The starting design was a helical minibinder of 93 residues, set against the copper chaperone PCu(A)C from Paracoccaceae. Its third helix lay across the target's strands, flanked by its second and fourth helices.

The target's sequence: MKQRSLISAAAAMVVLGAAATQAQEASAPGLEISGGFFRAAPMAGGNGAGFVTIHSTGPADVLLAFSTPACERPELHTHLNEDGIMKMRQVPSIEVPAGGNAVLQPGGLHLMCIGLTAKLAMGDLVPVTLEFQNAGKVEVNLPVKGPGAMN

The starting binder's sequence: NPNETEEERNKRFIKELREVEKLAEEGKVDEGFELFKRAGGQQPPKYIQRLWYLFNALFELQNAQKVGAEEEYIEEYRNQVKKRIKELIKLLQ

Predicted starting complex, target first:
Amino acid sequence: MKQRSLISAAAAMVVLGAAATQAQEASAPGLEISGGFFRAAPMAGGNGAGFVTIHSTGPADVLLAFSTPACERPELHTHLNEDGIMKMRQVPSIEVPAGGNAVLQPGGLHLMCIGLTAKLAMGDLVPVTLEFQNAGKVEVNLPVKGPGAMN
Amino acid sequence: NPNETEEERNKRFIKELREVEKLAEEGKVDEGFELFKRAGGQQPPKYIQRLWYLFNALFELQNAQKVGAEEEYIEEYRNQVKKRIKELIKLLQ
Repeated sequence: MKQRSLISAAAAMVVLGAAATQAQEASAPGLEISGGFFRAAPMAGGNGAGFVTIHSTGPADVLLAFSTPACERPELHTHLNEDGIMKMRQVPSIEVPAGGNAVLQPGGLHLMCIGLTAKLAMGDLVPVTLEFQNAGKVEVNLPVKGPGAMN
Repeated sequence: NPNETEEERNKRFIKELREVEKLAEEGKVDEGFELFKRAGGQQPPKYIQRLWYLFNALFELQNAQKVGAEEEYIEEYRNQVKKRIKELIKLLQ
């Protein structure tokens, strides 16, 4: 019948489709990127929040920045309680421990986009470049999940 | 307030959460969010996960209103705020 129900995942694209269909995972020498997503956002101009887990299989590294065509001003942020006031604050970088994890998750460290260039609809893939001090640039596609998604 | 019992603190916080909900319903999410940042920041660590869930819901509602999202989307975000408030109130009672 129609191998088109497989939607380009069928034929010679199986290898390529595997990389694309696993948009939440990526790797570079010594780093594994997984569990990533952006929350849906209703229109351009607003803020976006993205999340990802970064695992080092070897030496420590430092996430310095991220970029994406979907965002005018990408920032690294954290949640904190300062003097009894809940707030978010930009951080200059996020350390990835040797042999360990940097976890960017709701309520913690996260990718903040100030000025989305387009609506983020559920099912979209957001191409993200993560810039590390040692590993350099690592590209990953993050799926968009619903409002209030936690994972 | 260091002199409050846990029950007294919870009752005061429930009143604050209902005011946050009222402000969000009235389209005054900026005021509601500022109130919550202070009220939530004074709560004990055992509620921290639910406190950040509500924080994020308020942030998303604020973002949707700021960009002029359609009422259908704003209502969805408002419902998320109400959900997180209800969850917190259950823990406090």

On one side, the binder's Phe36, Leu51, Trp52 and Phe55 gathered around the target's Met86. In the middle, binder Phe59 rested against target Met88 and Met112, and binder Glu60 formed a salt bridge with target Arg39. On the far side, the fourth helix met the target's Pro42 and Pro147. All structures and effects on binding here were computed, not measured, and may be mistaken. Each step was compared with the reference, the best design up to then.

The first step put glutamate in place of Phe36 and leucine in place of Trp52, and the design ranked far lower. Both aromatic rings had touched the target's Met86, and without them no reliable binding arrangement emerged. Thinning that greasy cluster while adding a charge was a plausible cause, though neither substitution was tested alone.

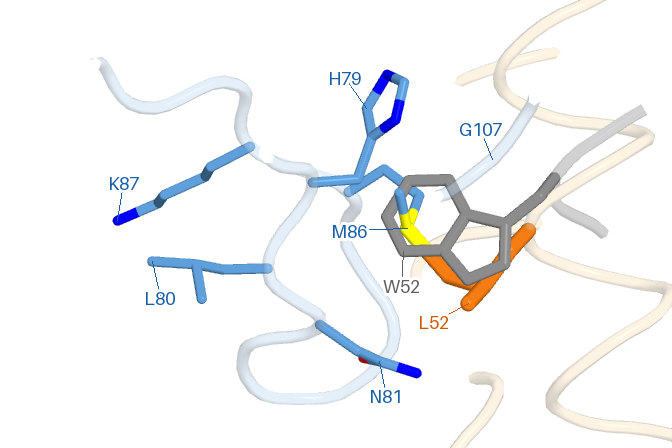
Leucine in place of Trp52 near target His79, Met86 and Gly107, with the old side chain gray, the new one orange and target residues blue. Dashes in these pictures mark polar contacts in a single prediction; only those that persist from model to model count as bonds in the text.

Asparagine in place of Trp52 brought a predicted gain and became the reference. The tryptophan had covered the target's His79, Leu80, Met86 and Gly107. Asparagine kept His79 and Gly107 and hydrogen-bonded to the Gly107 backbone, while the binder's Tyr53 settled against target Pro106 and Gly107. A small polar group apparently suited this exposed backbone, even though binder Glu60 and Asn63 lost some contact.

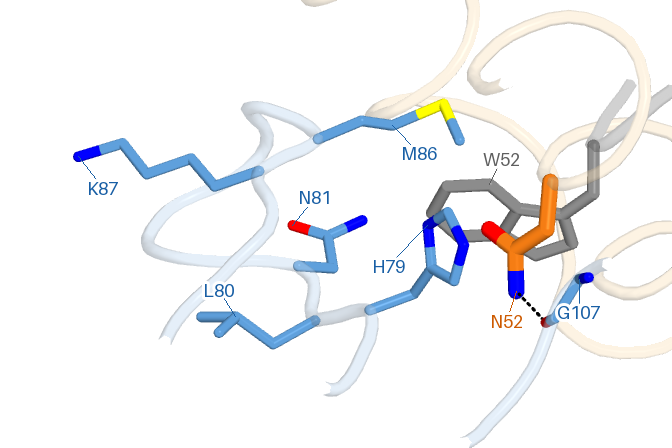
Asparagine in place of Trp52, beside target His79, Met86 and Gly107.

With arginine in place of both Lys37 and Tyr73, the predicted loss was large. Lys37 had made a backbone-to-backbone hydrogen bond with the target's Met86, and Tyr73 had leaned on target Pro42. The variant could not be docked with confidence, so no new contacts were available to explain the loss.

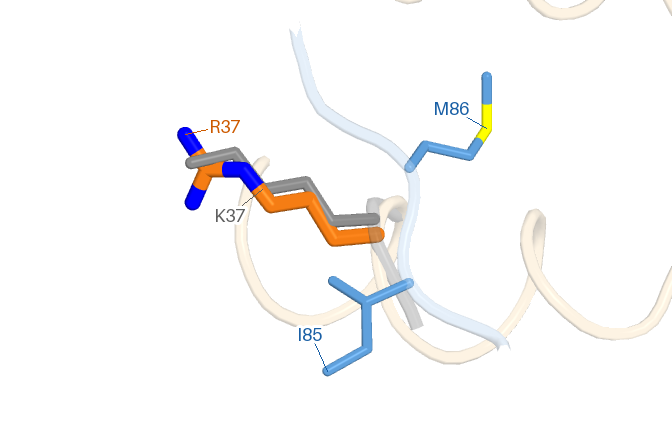
Arginine in place of Lys37 near target Ile85 and Met86, with the variant laid onto the earlier pose.

Isoleucine in place of Gln80, on the fourth helix, ranked higher and was carried forward. The glutamine had touched the target's Gly148, whereas isoleucine lay against Pro147. A proline ring offers a hydrocarbon surface, which probably favored the nonpolar side chain.

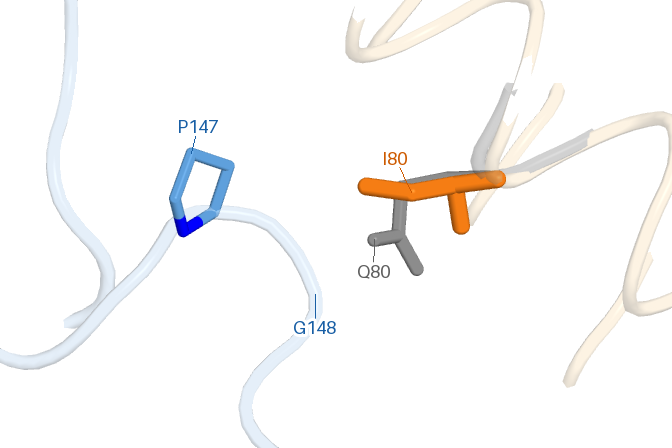
Isoleucine in place of Gln80, beside target Pro147 and Gly148.

Phenylalanine in place of Asn63, on the third helix, ranked lower. The ring kept the contact with target Asn47 and added Gly46, so lost contact did not explain the result. This small, polar stretch of the target may have been a poor home for a bulky hydrophobic group.

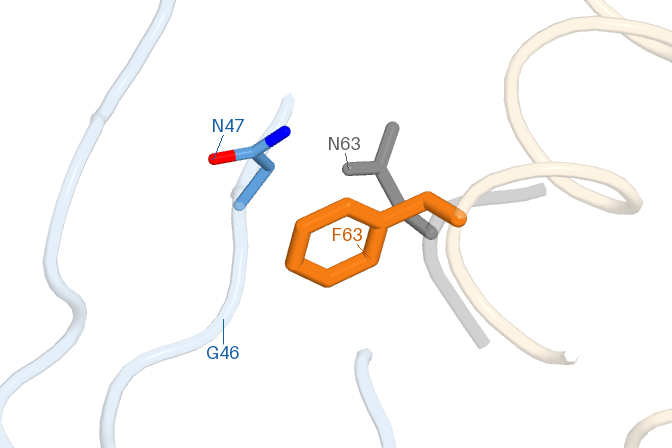
Phenylalanine in place of Asn63, beside target Gly46 and Asn47.

Histidine in place of Arg38, on the second helix, left the ranking about level. Arginine had only grazed the target's Gly84 and Ile85. Histidine sat more firmly on Ile85, to no evident benefit, and the reference stood.

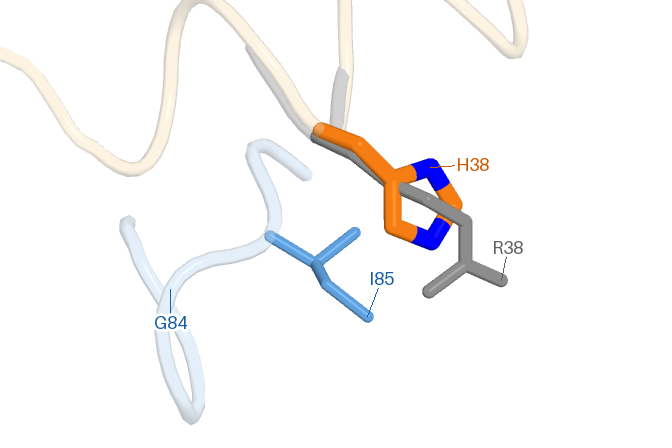
Histidine in place of Arg38, near target Gly84 and Ile85.

Glutamate in place of Gln65 made little difference. Neither side chain on this part of the third helix held a contact with the target, so the new charge had no obvious partner.

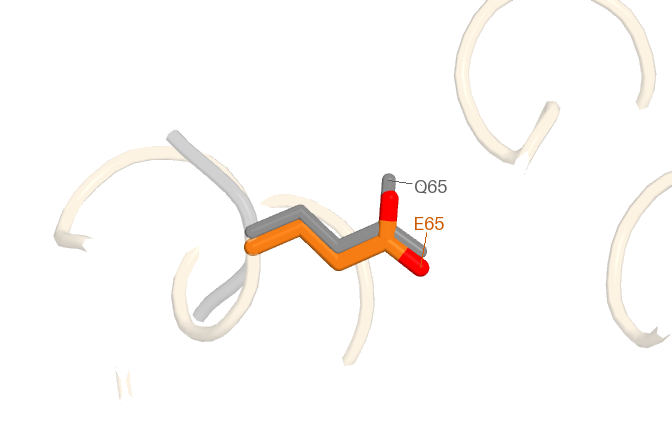
Glutamate in place of Gln65, with no target residue close enough to draw.

Lysine in place of Gly27 also ranked about the same. This binder loop position stayed clear of the target either way. Hydrogen bonds appeared elsewhere, from binder Tyr73 to target Lys119 and from binder Tyr77 to the backbone of target Ala40, but the substitution was not kept.

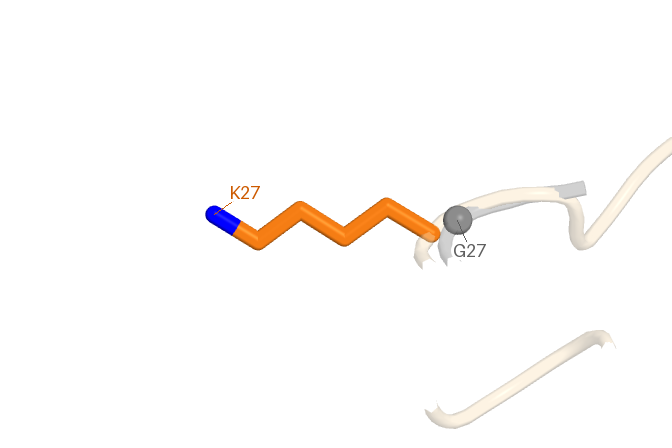
Lysine in place of Gly27, with no target residue close enough to draw.

Lysine in place of Tyr77, on the fourth helix, produced a large predicted loss. Like the tyrosine, it touched the target's Pro147, and it even added a hydrogen bond to that residue's backbone. But the binder's Ile80 came off Pro147, and new contacts from its Glu60 and Tyr73 did not compensate. A flexible, charged chain seemed a poor replacement for a ring against proline.

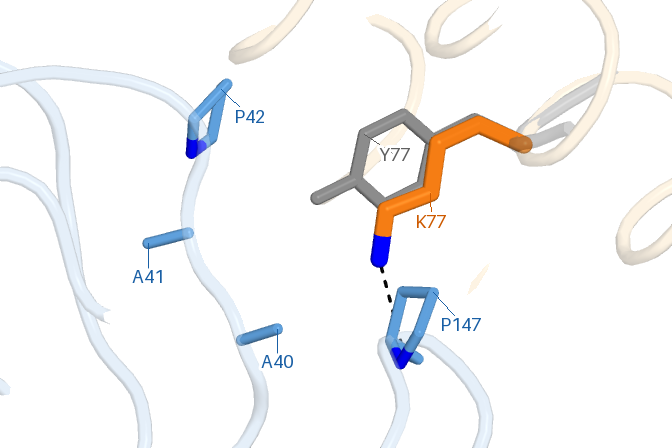
Lysine in place of Tyr77, among target Ala40, Pro42 and Pro147.

Tyrosine in place of Glu76, together with methionine in place of Arg84, ranked far lower. The tyrosine kept glutamate's contact with target Pro147 and reached Pro42 as well. Methionine lost the arginine's hydrogen bond to the backbone of target Gly148, and the binder's Tyr53 shifted from Gly107 toward Arg39 and Gly148. That rearrangement may have outweighed removing a positive charge near Arg39, but the two substitutions could not be separated.

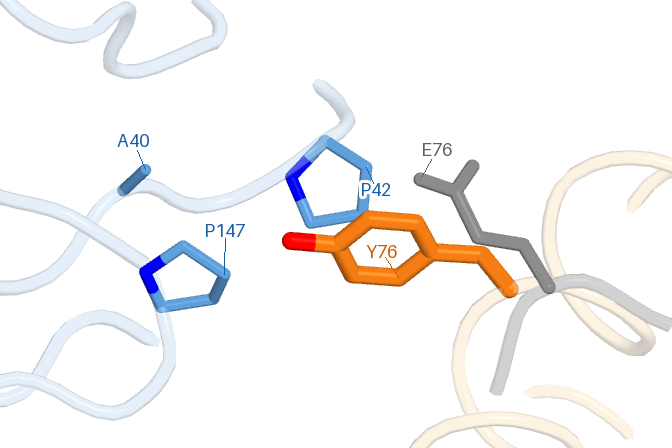
Tyrosine in place of Glu76 near target Ala40, Pro42 and Pro147, with the old binder laid onto the new pose.

A predicted loss came with glutamine in place of Phe36 and valine in place of Phe59. Glutamine only brushed the target's Met86, and valine retained Met88 but fell short of Asn47 and Met112. Methionine pairs well with aromatic rings, so either removal could have contributed.

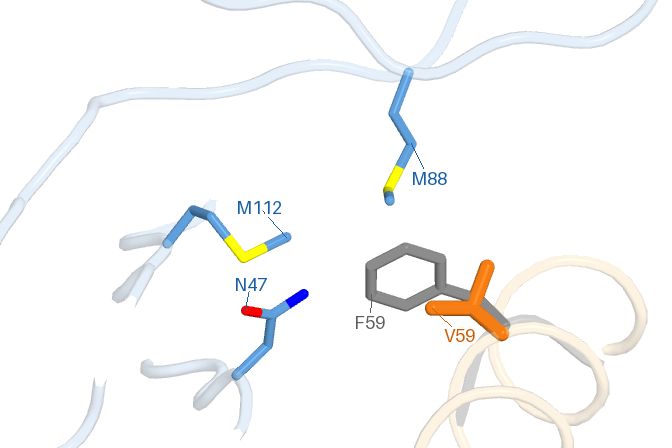
Valine in place of Phe59, near target Asn47, Met88 and Met112.

Aspartate in place of Glu60 and threonine in place of Val67 left the design essentially tied with the reference. The shorter acid still formed a salt bridge with target Arg39, and threonine, shaped much like valine, still touched target Met43.

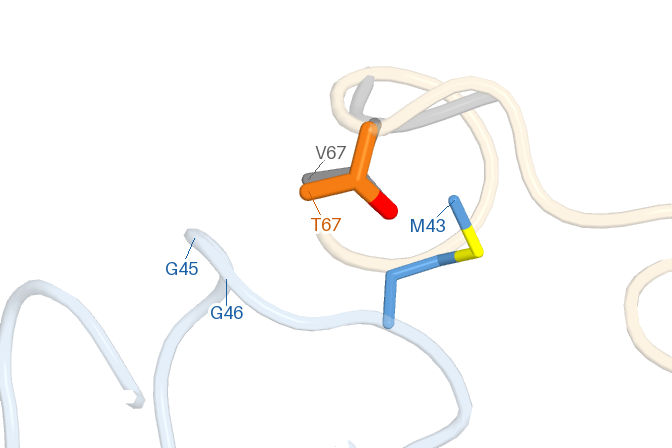
Threonine in place of Val67, beside target Met43, Gly45 and Gly46.

Lysine in place of Arg38 gave no appreciable change. It kept the positive charge and, like arginine, merely skimmed the target's Gly84 and Ile85.

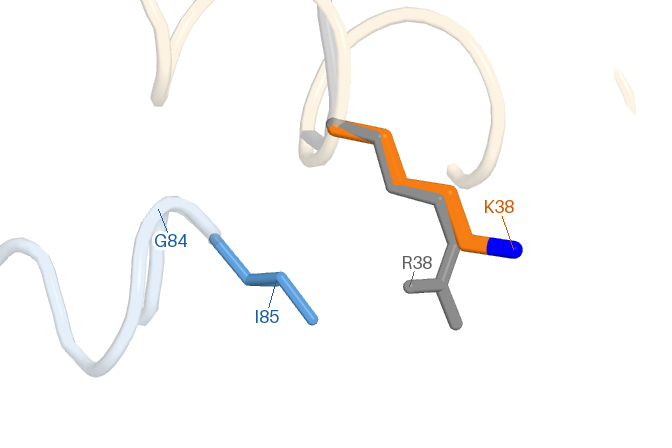
Lysine in place of Arg38, near target Gly84 and Ile85.

With tyrosine in place of Asn52, the design ranked lower. The ring regained target Met86 and hydrogen-bonded to the backbone of Leu80, but gave up the bond to Gly107, and the binder's Tyr53 left Gly107 too. As with tryptophan, a large ring here seemed to cost the close fit against that target loop.

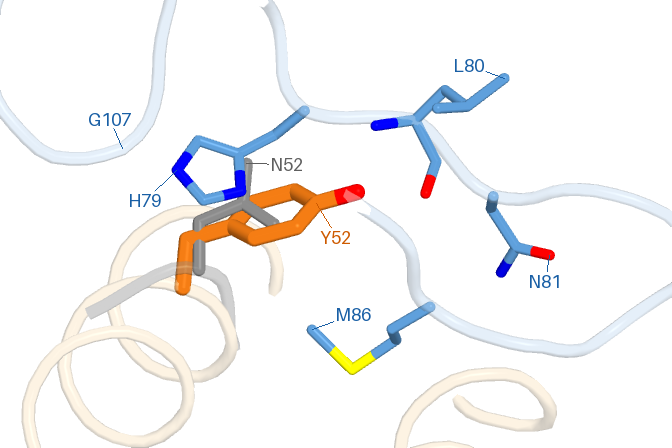
Tyrosine in place of Asn52, among target His79, Leu80, Met86 and Gly107.

Valine in place of Glu76 was roughly neutral. Both touched the target's Pro147, suggesting that this contact did not need a charge. Meanwhile, the binder's Asn56 moved its hydrogen bond from target His79 to Arg39.

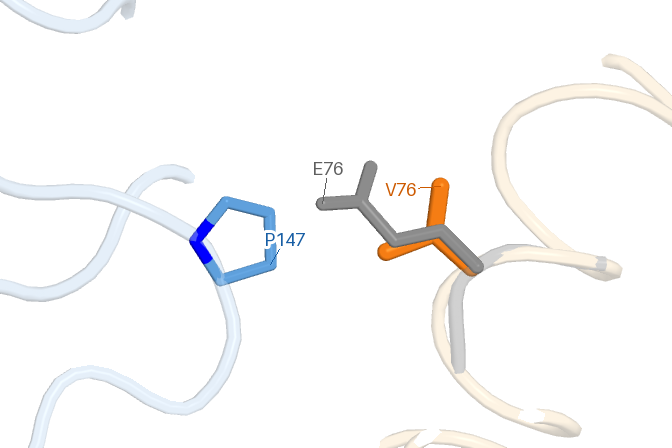
Valine in place of Glu76, beside target Pro147.

Aspartate in place of both Asn56 and Tyr73 ranked higher, and the pair entered the reference. Asp56 kept asparagine's hydrogen bond to target His79, adding a salt bridge with Arg39 and a bond to the Gly107 backbone. Asp73 still touched target Pro42, while binder Tyr77 bonded to the Ala40 backbone and binder Ile80 reached Gly148. A second acid facing Arg39 was an appealing explanation, but neither substitution was isolated.

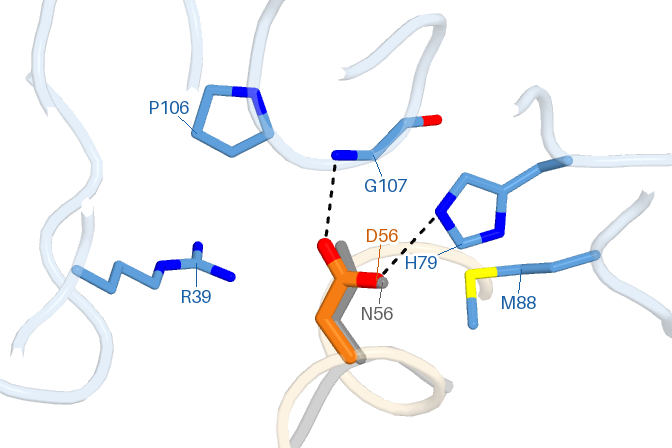
Aspartate in place of Asn56, among target Arg39, His79 and Gly107.

Asparagine in place of Arg38 hardly moved the ranking. Its contact with target Gly84 and Ile85 was as faint as arginine's, so the charge at this edge appeared dispensable.

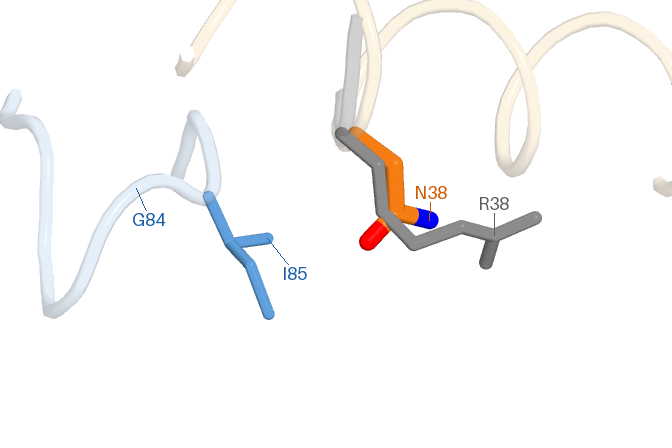
Asparagine in place of Arg38, near target Gly84 and Ile85.

Arginine in place of Tyr53 and tyrosine in place of Glu60 led to a predicted loss. Arg53 kept target Met150 but lost Pro106 and Gly107. Tyr60 touched target Ala49, giving up the salt bridge with Arg39 and a hydrogen bond to the Gly148 backbone. The binder's Asp56 also lost its bonds to His79 and Gly107, so the pair seemed to unsettle the polar center of the interface.

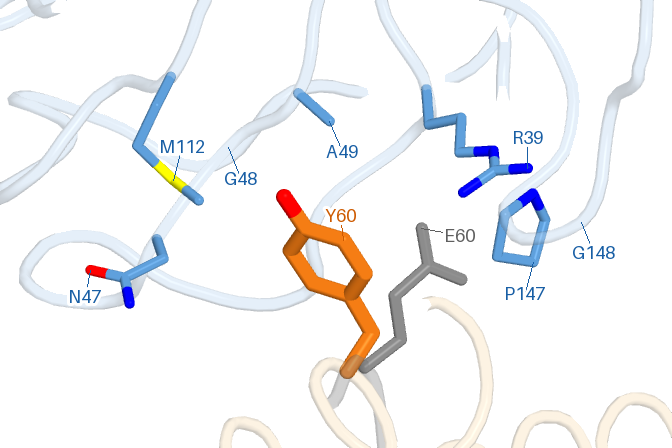
Tyrosine in place of Glu60, near target Arg39, Ala49 and Gly148.

The best design overall carried Asn52, Asp56, Asp73 and Ile80. It ranked far higher than the start, and its interface was predicted with confidence.

Its sequence: NPNETEEERNKRFIKELREVEKLAEEGKVDEGFELFKRAGGQQPPKYIQRLNYLFDALFELQNAQKVGAEEEDIEEYRNIVKKRIKELIKLLQ

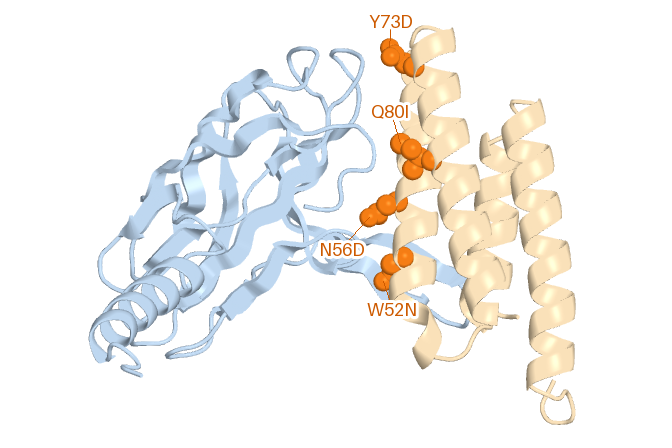
The final complex, with the target pale blue, the binder pale orange and side chains that differ from the start as orange spheres.

Taken together, the predictions favored a binder with a polar center and nonpolar contacts on either side. In the center, they favored a small hydrogen-bonding side chain at binder position 52 for the target's Gly107 backbone, with Tyr53 alongside. Acids at 56 and 60 faced the target's Arg39, though evidence for each came from paired substitutions. The same caution applied to keeping Phe36 and Phe59 on the target's methionines, and Arg84 by its Gly148. The untested Leu51 and Phe55 also lay on target Met86, and against target Pro147 the predictions preferred tyrosine at 77 and isoleucine at 80.

Binder positions 27, 38 and 65 tolerated the changes tried, as 76 did valine. The predictions argued against large rings at 52 or 63, lysine at 77, arginines at 37 and 73 together, and stripping the aromatic side chains from the target's methionine surface.